Substitutions in a nanobody designed against YknX

The target is a sequence from the putative efflux system component YknX of Clostridium magnum: MLSMKIKKAITLPLKAIGGSEGNYYVFKNNNGVAKKQTITTGEISGDIVEIKSGVKDGESVITTNVGNLQDGDGVKVVTE

The binder is a nanobody that starts as: EVQLVESGGGLVQAGGSLRLSCVASGITISNYQLAWYRQPPGNERDWVATIFGGKTAYADSVKGRFTVSRDNAKNTLYLQMNSLEPEDTATYYCWDGYNDIWGQGTLVTVSS

Co-folded model of the target and the binder:
Amino acid sequence: MLSMKIKKAITLPLKAIGGSEGNYYVFKNNNGVAKKQTITTGEISGDIVEIKSGVKDGESVITTNVGNLQDGDGVKVVTE
Amino acid sequence: EVQLVESGGGLVQAGGSLRLSCVASGITISNYQLAWYRQPPGNERDWVATIFGGKTAYADSVKGRFTVSRDNAKNTLYLQMNSLEPEDTATYYCWDGYNDIWGQGTLVTVSS
């Protein structure tokens, strides 16, 4: 009998992540305001990164042009 | 002091190739997430490519044509750009995501 547990993980595109080893972050979209959030990362598969801490299911994370952002910047959702 | 200096831009015909360099000082690039961005004339800067540990990612518009790499001994990030199109015309910047430091940029012009 084969038994397999599938663990659903929070993942983000690699482009959403800034920082350096041991000091990675993302920006959350906190009601139209970018909030810099320290994270820890897990497995990287292709251009997708597992997030071990710092982001919860249901939170909004900014994934476009992260290098243009500063903590506290106003942001707009672009649907294109 | 952290500095990033881009070079290698210039004028090239469509279908041509260029290799951009970003020489870093004040950091050891092997420890950092680094990225290339570009700013087309009259537009905002757009993400092009990222190197993160041993992994890379690319914007859809450049996948298969551009390759990001680094030479840790020279503390240099590269962007190899092949099959260039007029839409690739932009000032290209490298970015250090930890210190939030940008280079001065290098202009790439692709003529038809």

Numbering is sequential along each chain rather than by an antibody scheme. All structures and outcomes here are computed, and none has been checked by experiment.

The site includes a glycine-rich target loop, Ile17 to Glu21, which the binder's CDR1 and CDR3 hold through backbone hydrogen bonds. Beside it, CDR2 covers a hydrophobic patch of target Leu14, Ile17, Tyr24 and Ile44. The binder's framework meets target Lys15 and Asn65 to Asn68. The starting design is the first running best.

Q: What does Y32W + K55D + Y98F do? Binder Tyr32 touches target Ser20, binder Lys55 touches target Ile44, and binder Tyr98 covers target Gly19, Ser20 and Asn23.

A: Predicted affinity falls. The variant cannot be placed reliably on the target, so no single substitution can be blamed.

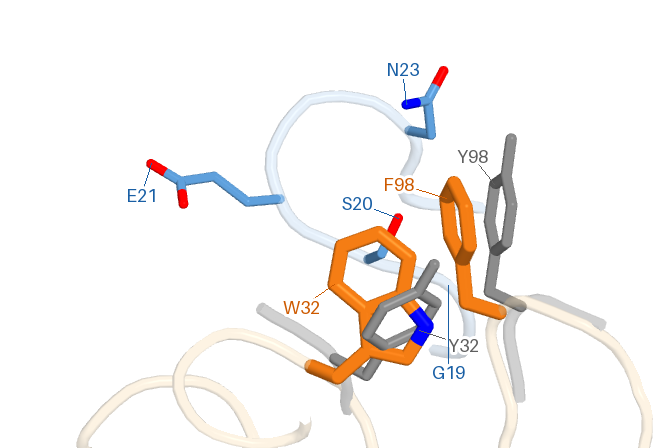
Y98F and Y32W are overlaid on the earlier pose, with old side chains gray, new ones orange, and target Gly19, Ser20, Glu21 and Asn23 blue. Dashes in these pictures mark polar contacts in a single prediction; only those that persist from model to model count as bonds in the text.

Q: How does Y98M fare, replacing the ring that lies on target Gly19, Ser20 and Asn23?

A: The calculation disfavors it and gives no dependable pose. A flat ring may cover this loop better than flexible methionine can.

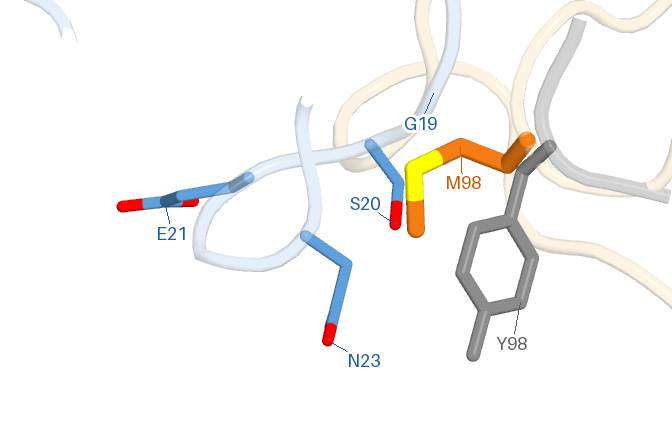
Y98M is overlaid on the earlier pose near target Gly19, Ser20 and Asn23.

Q: What about Y32N, where the tyrosine rests against target Ser20?

A: Predicted affinity is about level, and the substitution is not kept. Binder Asn32 hydrogen-bonds to target Ser20, as does the backbone of binder Asn31. Binder Gln33 and Phe52 gain contact with target Gly18, while the phenylalanine leaves target Ile44. A polar bond apparently can stand in for the ring's packing.

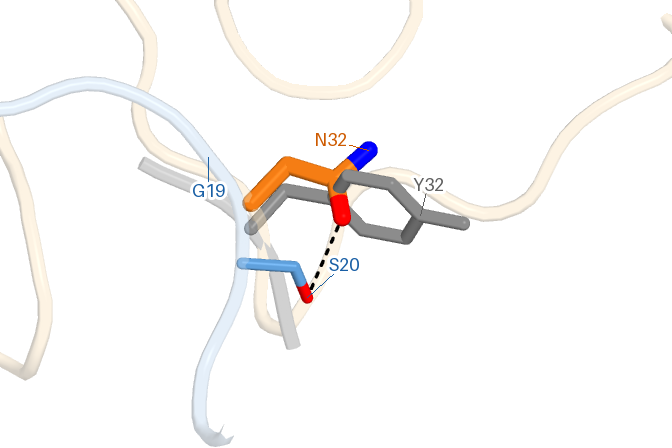
Y32N is shown with target Gly19 and Ser20.

Q: Binder Phe52 sits against target Leu14, Ile17, Tyr24 and Ile44. What happens with F52W?

A: It is predicted to impair binding. The new contacts are uncertain, but the larger indole may be too bulky for this patch.

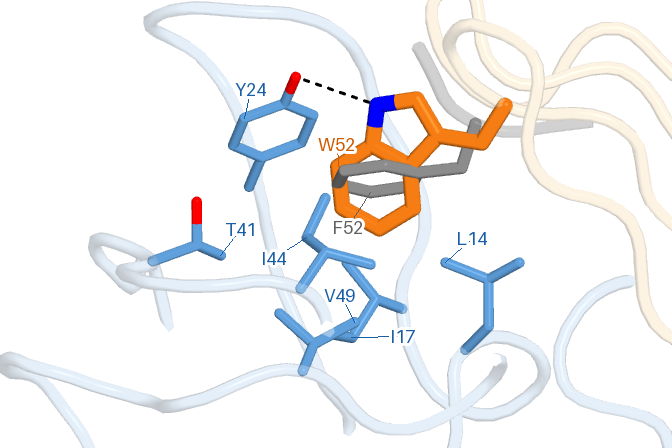
F52W is shown among target Leu14, Ile17, Tyr24 and Ile44.

Q: What comes of F52I + A57G + G97S? Binder Phe52 covers the hydrophobic patch, binder Ala57 touches target Leu14, and the backbone of binder Gly97 hydrogen-bonds to target Gly19 and Tyr25.

A: The variant is inferior by the score, and its placement is unresolved. Losing alanine's methyl group or crowding the glycine's bonds could contribute, but the effects cannot be separated.

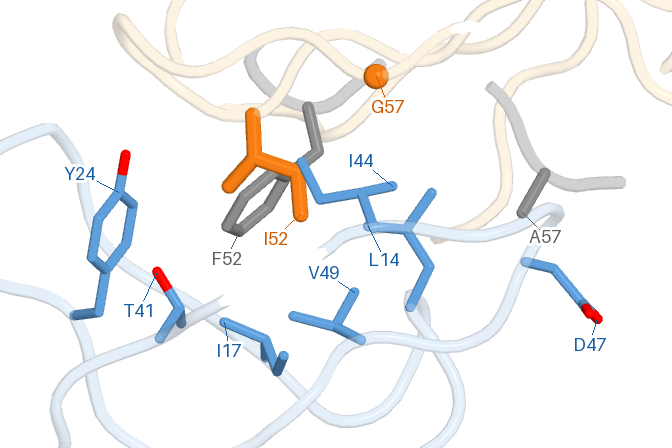
F52I and A57G appear with target Leu14, Ile17, Tyr24 and Ile44.

Q: How does Y32S + K55R + Y98G compare, given that both tyrosines touch target Ser20 and the lysine touches target Ile44?

A: Predicted affinity drops, and no trustworthy complex emerges. Stripping both rings from the target loop is one possible cause.

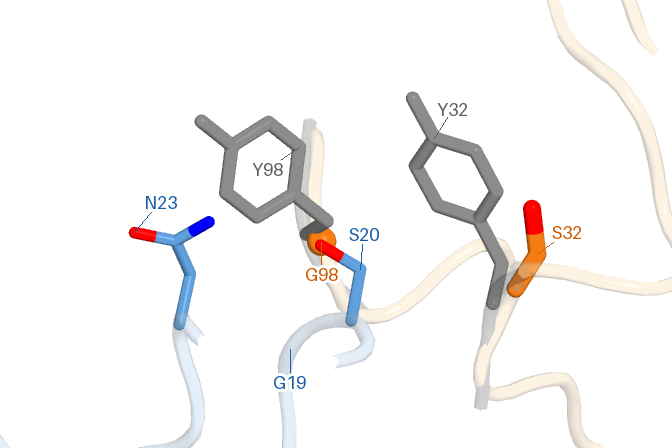
Y98G and Y32S are overlaid on the earlier pose beside target Gly19, Ser20 and Asn23.

Q: And N31S + Y32G + F52H? Binder Asn31 pairs its backbone with target Glu21, the tyrosine touches target Ser20, and the phenylalanine covers the patch.

A: This is disfavored by the calculation, leaving the starting design as the running best. Without a reliable pose, a mismatch between polar histidine and the hydrophobic patch is only a guess.

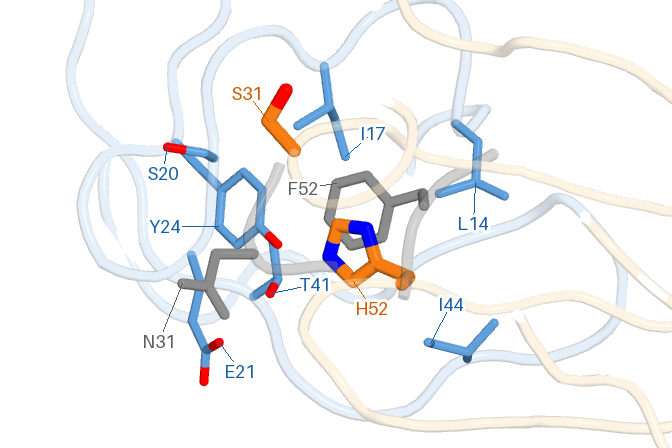
F52H and N31S appear with target Leu14, Ile17, Glu21 and Tyr24.

Q: Binder Gln33 hydrogen-bonds to the backbone of target Ile17 and pairs its own backbone with target Gly19. What does Q33T do?

A: Predicted affinity rises, and this variant becomes the running best. Binder Thr33 keeps the backbone pairing and packs against target Gly18, though the bond to target Ile17 goes and binder Tyr98 loses target Asn23. A short, branched side chain probably fits more snugly against the glycine-rich loop.

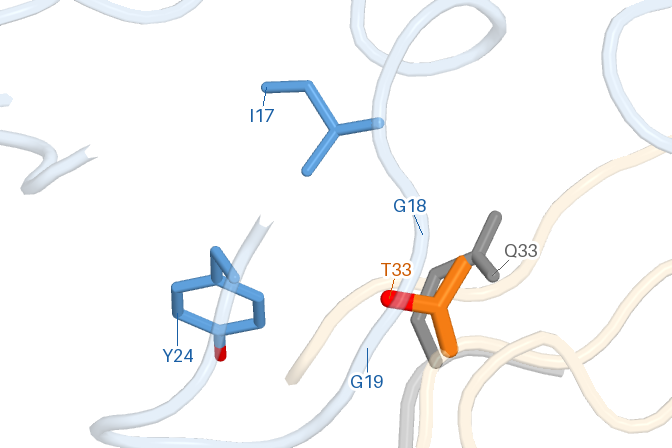
Q33T is shown with target Ile17, Gly18, Gly19 and Tyr24.

Q: What does F52I + K55R + Y98F do? The phenylalanine covers the patch, the lysine touches target Ile44, and the tyrosine now touches target Gly19 and Ser20.

A: The combination is predicted to improve binding, and all three substitutions are carried forward. Binder Ile52 retains target Leu14, Ile17 and Tyr24 but not Ile44, while binder Arg55 spans target Leu14 and Ile44. Binder Phe98 keeps the tyrosine's contacts, suggesting the hydroxyl is dispensable. Binder Thr33 adds a bond to the backbone of target Ile17, and binder Asn31 packs against target Glu21.

The binder may be settling closer to the loop, though no substitution earns the credit alone. Each appears in an earlier disfavored variant, so the accompanying residues seem to matter.

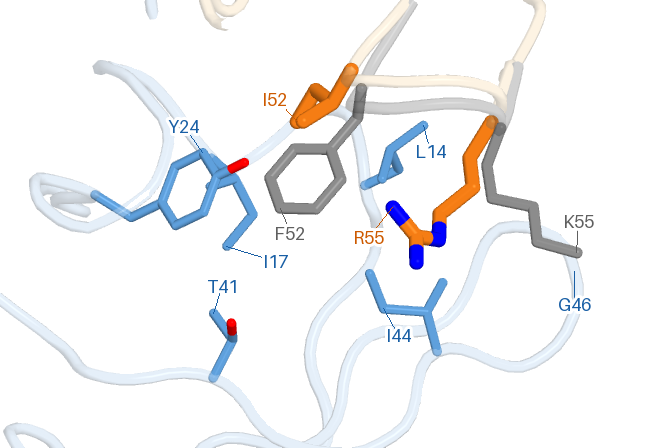
F52I and K55R appear with target Leu14, Ile17, Tyr24 and Ile44.

Q: What about R55S, shortening the side chain that spans target Leu14 and Ile44?

A: The calculation favors it, and it joins the running best. Binder Ser55 touches only target Leu14, so the contacts do not explain the gain. Perhaps there is less cost in immobilizing a short side chain.

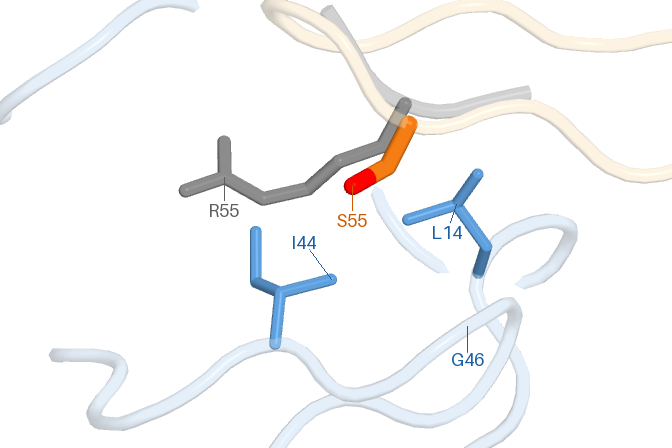
R55S is shown with target Leu14, Ile44 and Gly46.

Q: How does I52P + T56V + W95N fare? Binder Ile52 covers the patch, binder Thr56 only grazes target Leu14, Gly46 and Asp47, and binder Trp95 lies on target Gly67.

A: Predicted affinity falls sharply, with no dependable placement. Proline could distort CDR2, and asparagine lacks tryptophan's broad packing face, but neither effect is isolated.

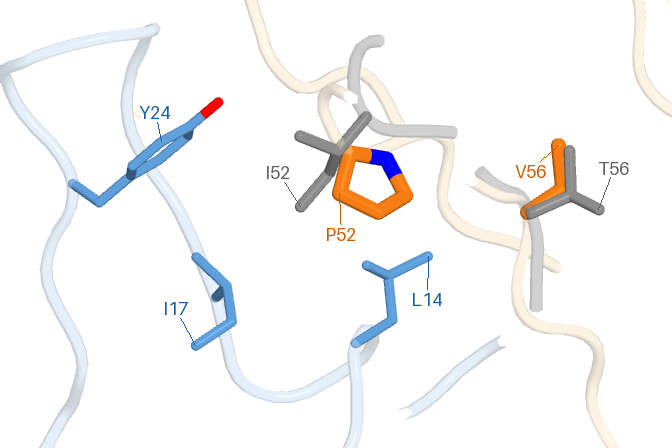
I52P and T56V are overlaid on the earlier pose near target Leu14, Ile17 and Tyr24.

Q: What happens with N31G + Y32R + S55R, where the old residues contact target Glu21, Ser20 and Leu14, respectively?

A: The variant is far inferior by the score, and it docks differently. Binder Gly31 keeps the backbone bond to target Glu21 and adds one to target Tyr24. Binder Arg32 merely brushes the loop, and binder Arg55 hydrogen-bonds to target Thr41 and the backbone of target Gly42. These new bonds apparently do not make up for the altered fit.

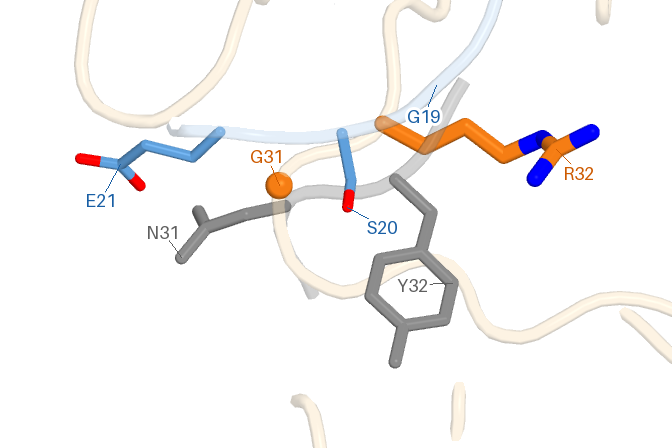
N31G and Y32R appear with target Gly19, Ser20 and Glu21.

Q: The backbone of binder Gly97 bonds to target Gly19 and Tyr25. What does G97P do?

A: It is predicted to impair binding severely. The pose is uncertain, but proline has no amide hydrogen and restricts backbone angles, so it likely disrupts this pairing.

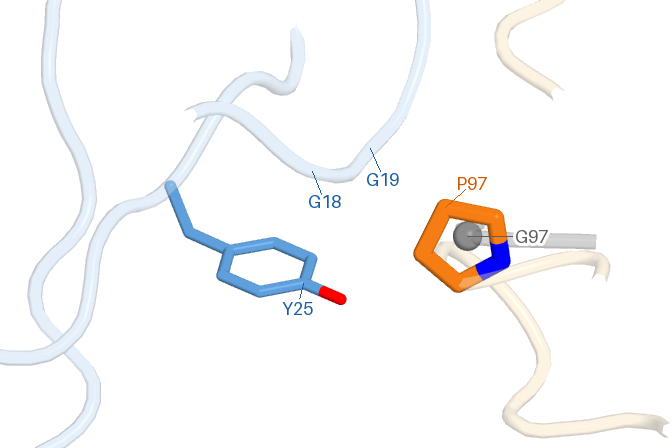
G97P is overlaid on the earlier pose beside target Gly18, Gly19 and Tyr25.

Q: What comes of T33N + I52T + G97R? The threonine holds target Ile17 to Gly19, the isoleucine covers the patch, and the glycine bonds to target Gly19 and Tyr25.

A: The calculation strongly disfavors it and yields no reliable complex. Arginine may crowd the loop, and the other substitutions may loosen the packing.

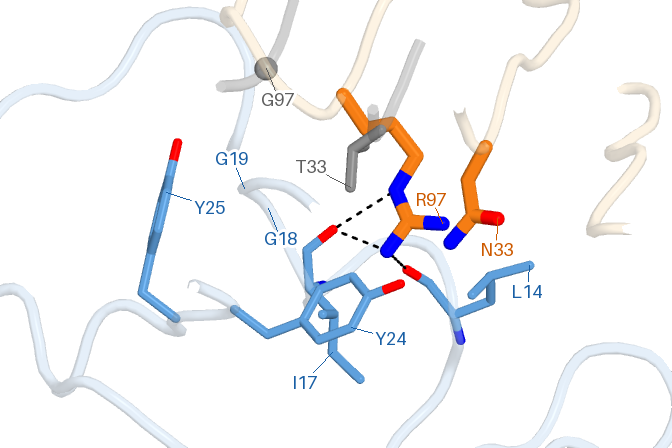
G97R and T33N appear with target Ile17, Gly18, Gly19 and Tyr25.

Q: How does Y32R + S55N + T56D compare? The tyrosine touches target Ser20, the serine touches target Leu14, and the threonine skims target Leu14, Gly46 and Asp47.

A: Predicted affinity hardly moves, and the running best stays. Binder Arg32 packs against target Ser20, binder Asn55 reaches target Leu14 and Ile44, and binder Asp56 remains peripheral. Binder Asn31 loses its packing with target Glu21. The substituted positions seem tolerant, although opposing effects could cancel.

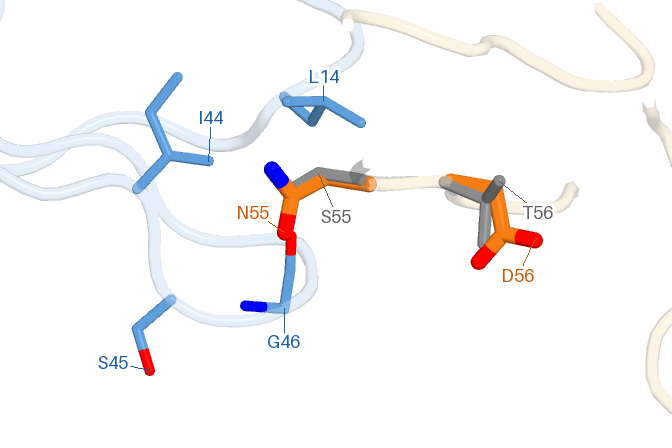
S55N and T56D appear with target Leu14, Ile44 and Gly46.

Q: What about T33N + S55Y + A57V, where the threonine holds target Ile17 to Gly19 and both other residues touch target Leu14?

A: Predicted affinity drops steeply, and the contacts cannot be read with confidence. Larger side chains may crowd target Leu14, or asparagine may fit the loop poorly.

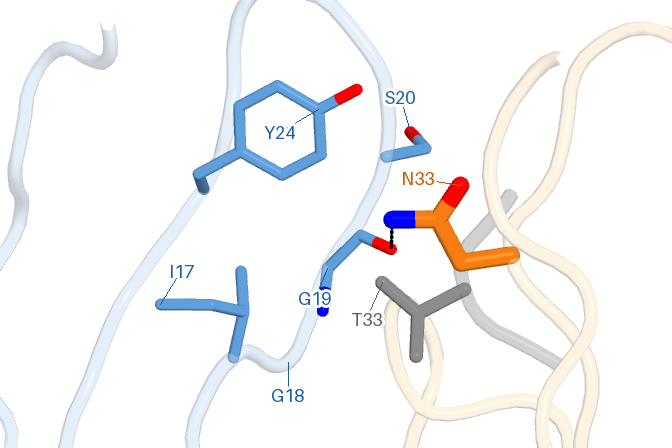
T33N is shown with target Ile17, Gly18, Gly19 and Ser20.

The overall best carries Q33T + F52I + K55S + Y98F and is far superior to the start by the score. Its sequence is: EVQLVESGGGLVQAGGSLRLSCVASGITISNYTLAWYRQPPGNERDWVATIIGGSTAYADSVKGRFTVSRDNAKNTLYLQMNSLEPEDTATYYCWDGFNDIWGQGTLVTVSS

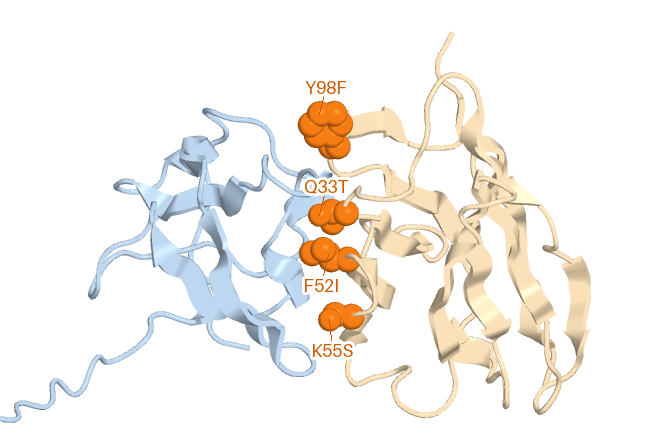
The whole final complex shows the target in pale blue and the binder in pale orange, with side chains that differ from the start as orange spheres.

Q: What does this target want from a binder?

A: The predictions favor backbone pairing with the target loop through binder positions 31, 33 and 97. Threonine is preferred to glutamine at 33, with glycine retained at 97 and an aromatic ring at 98. Over the hydrophobic patch, they favor a moderately sized nonpolar side chain such as isoleucine at binder position 52, alongside small residues at 55 and 57. Binder positions 32 and 56 appear more permissive.

Binder Tyr37, Arg45, Asp46, Trp47, Trp95 and Trp102 supply aromatic packing and hydrogen bonds along target Asn65 to Asn68, though none is tested alone. In the binder, the predictions argue directly against tryptophan at 52, methionine at 98 and especially proline at 97. Less certainly, since the evidence comes from combined substitutions, they discourage asparagine at 33, polar residues or proline at 52, and added bulk at 55 and 57.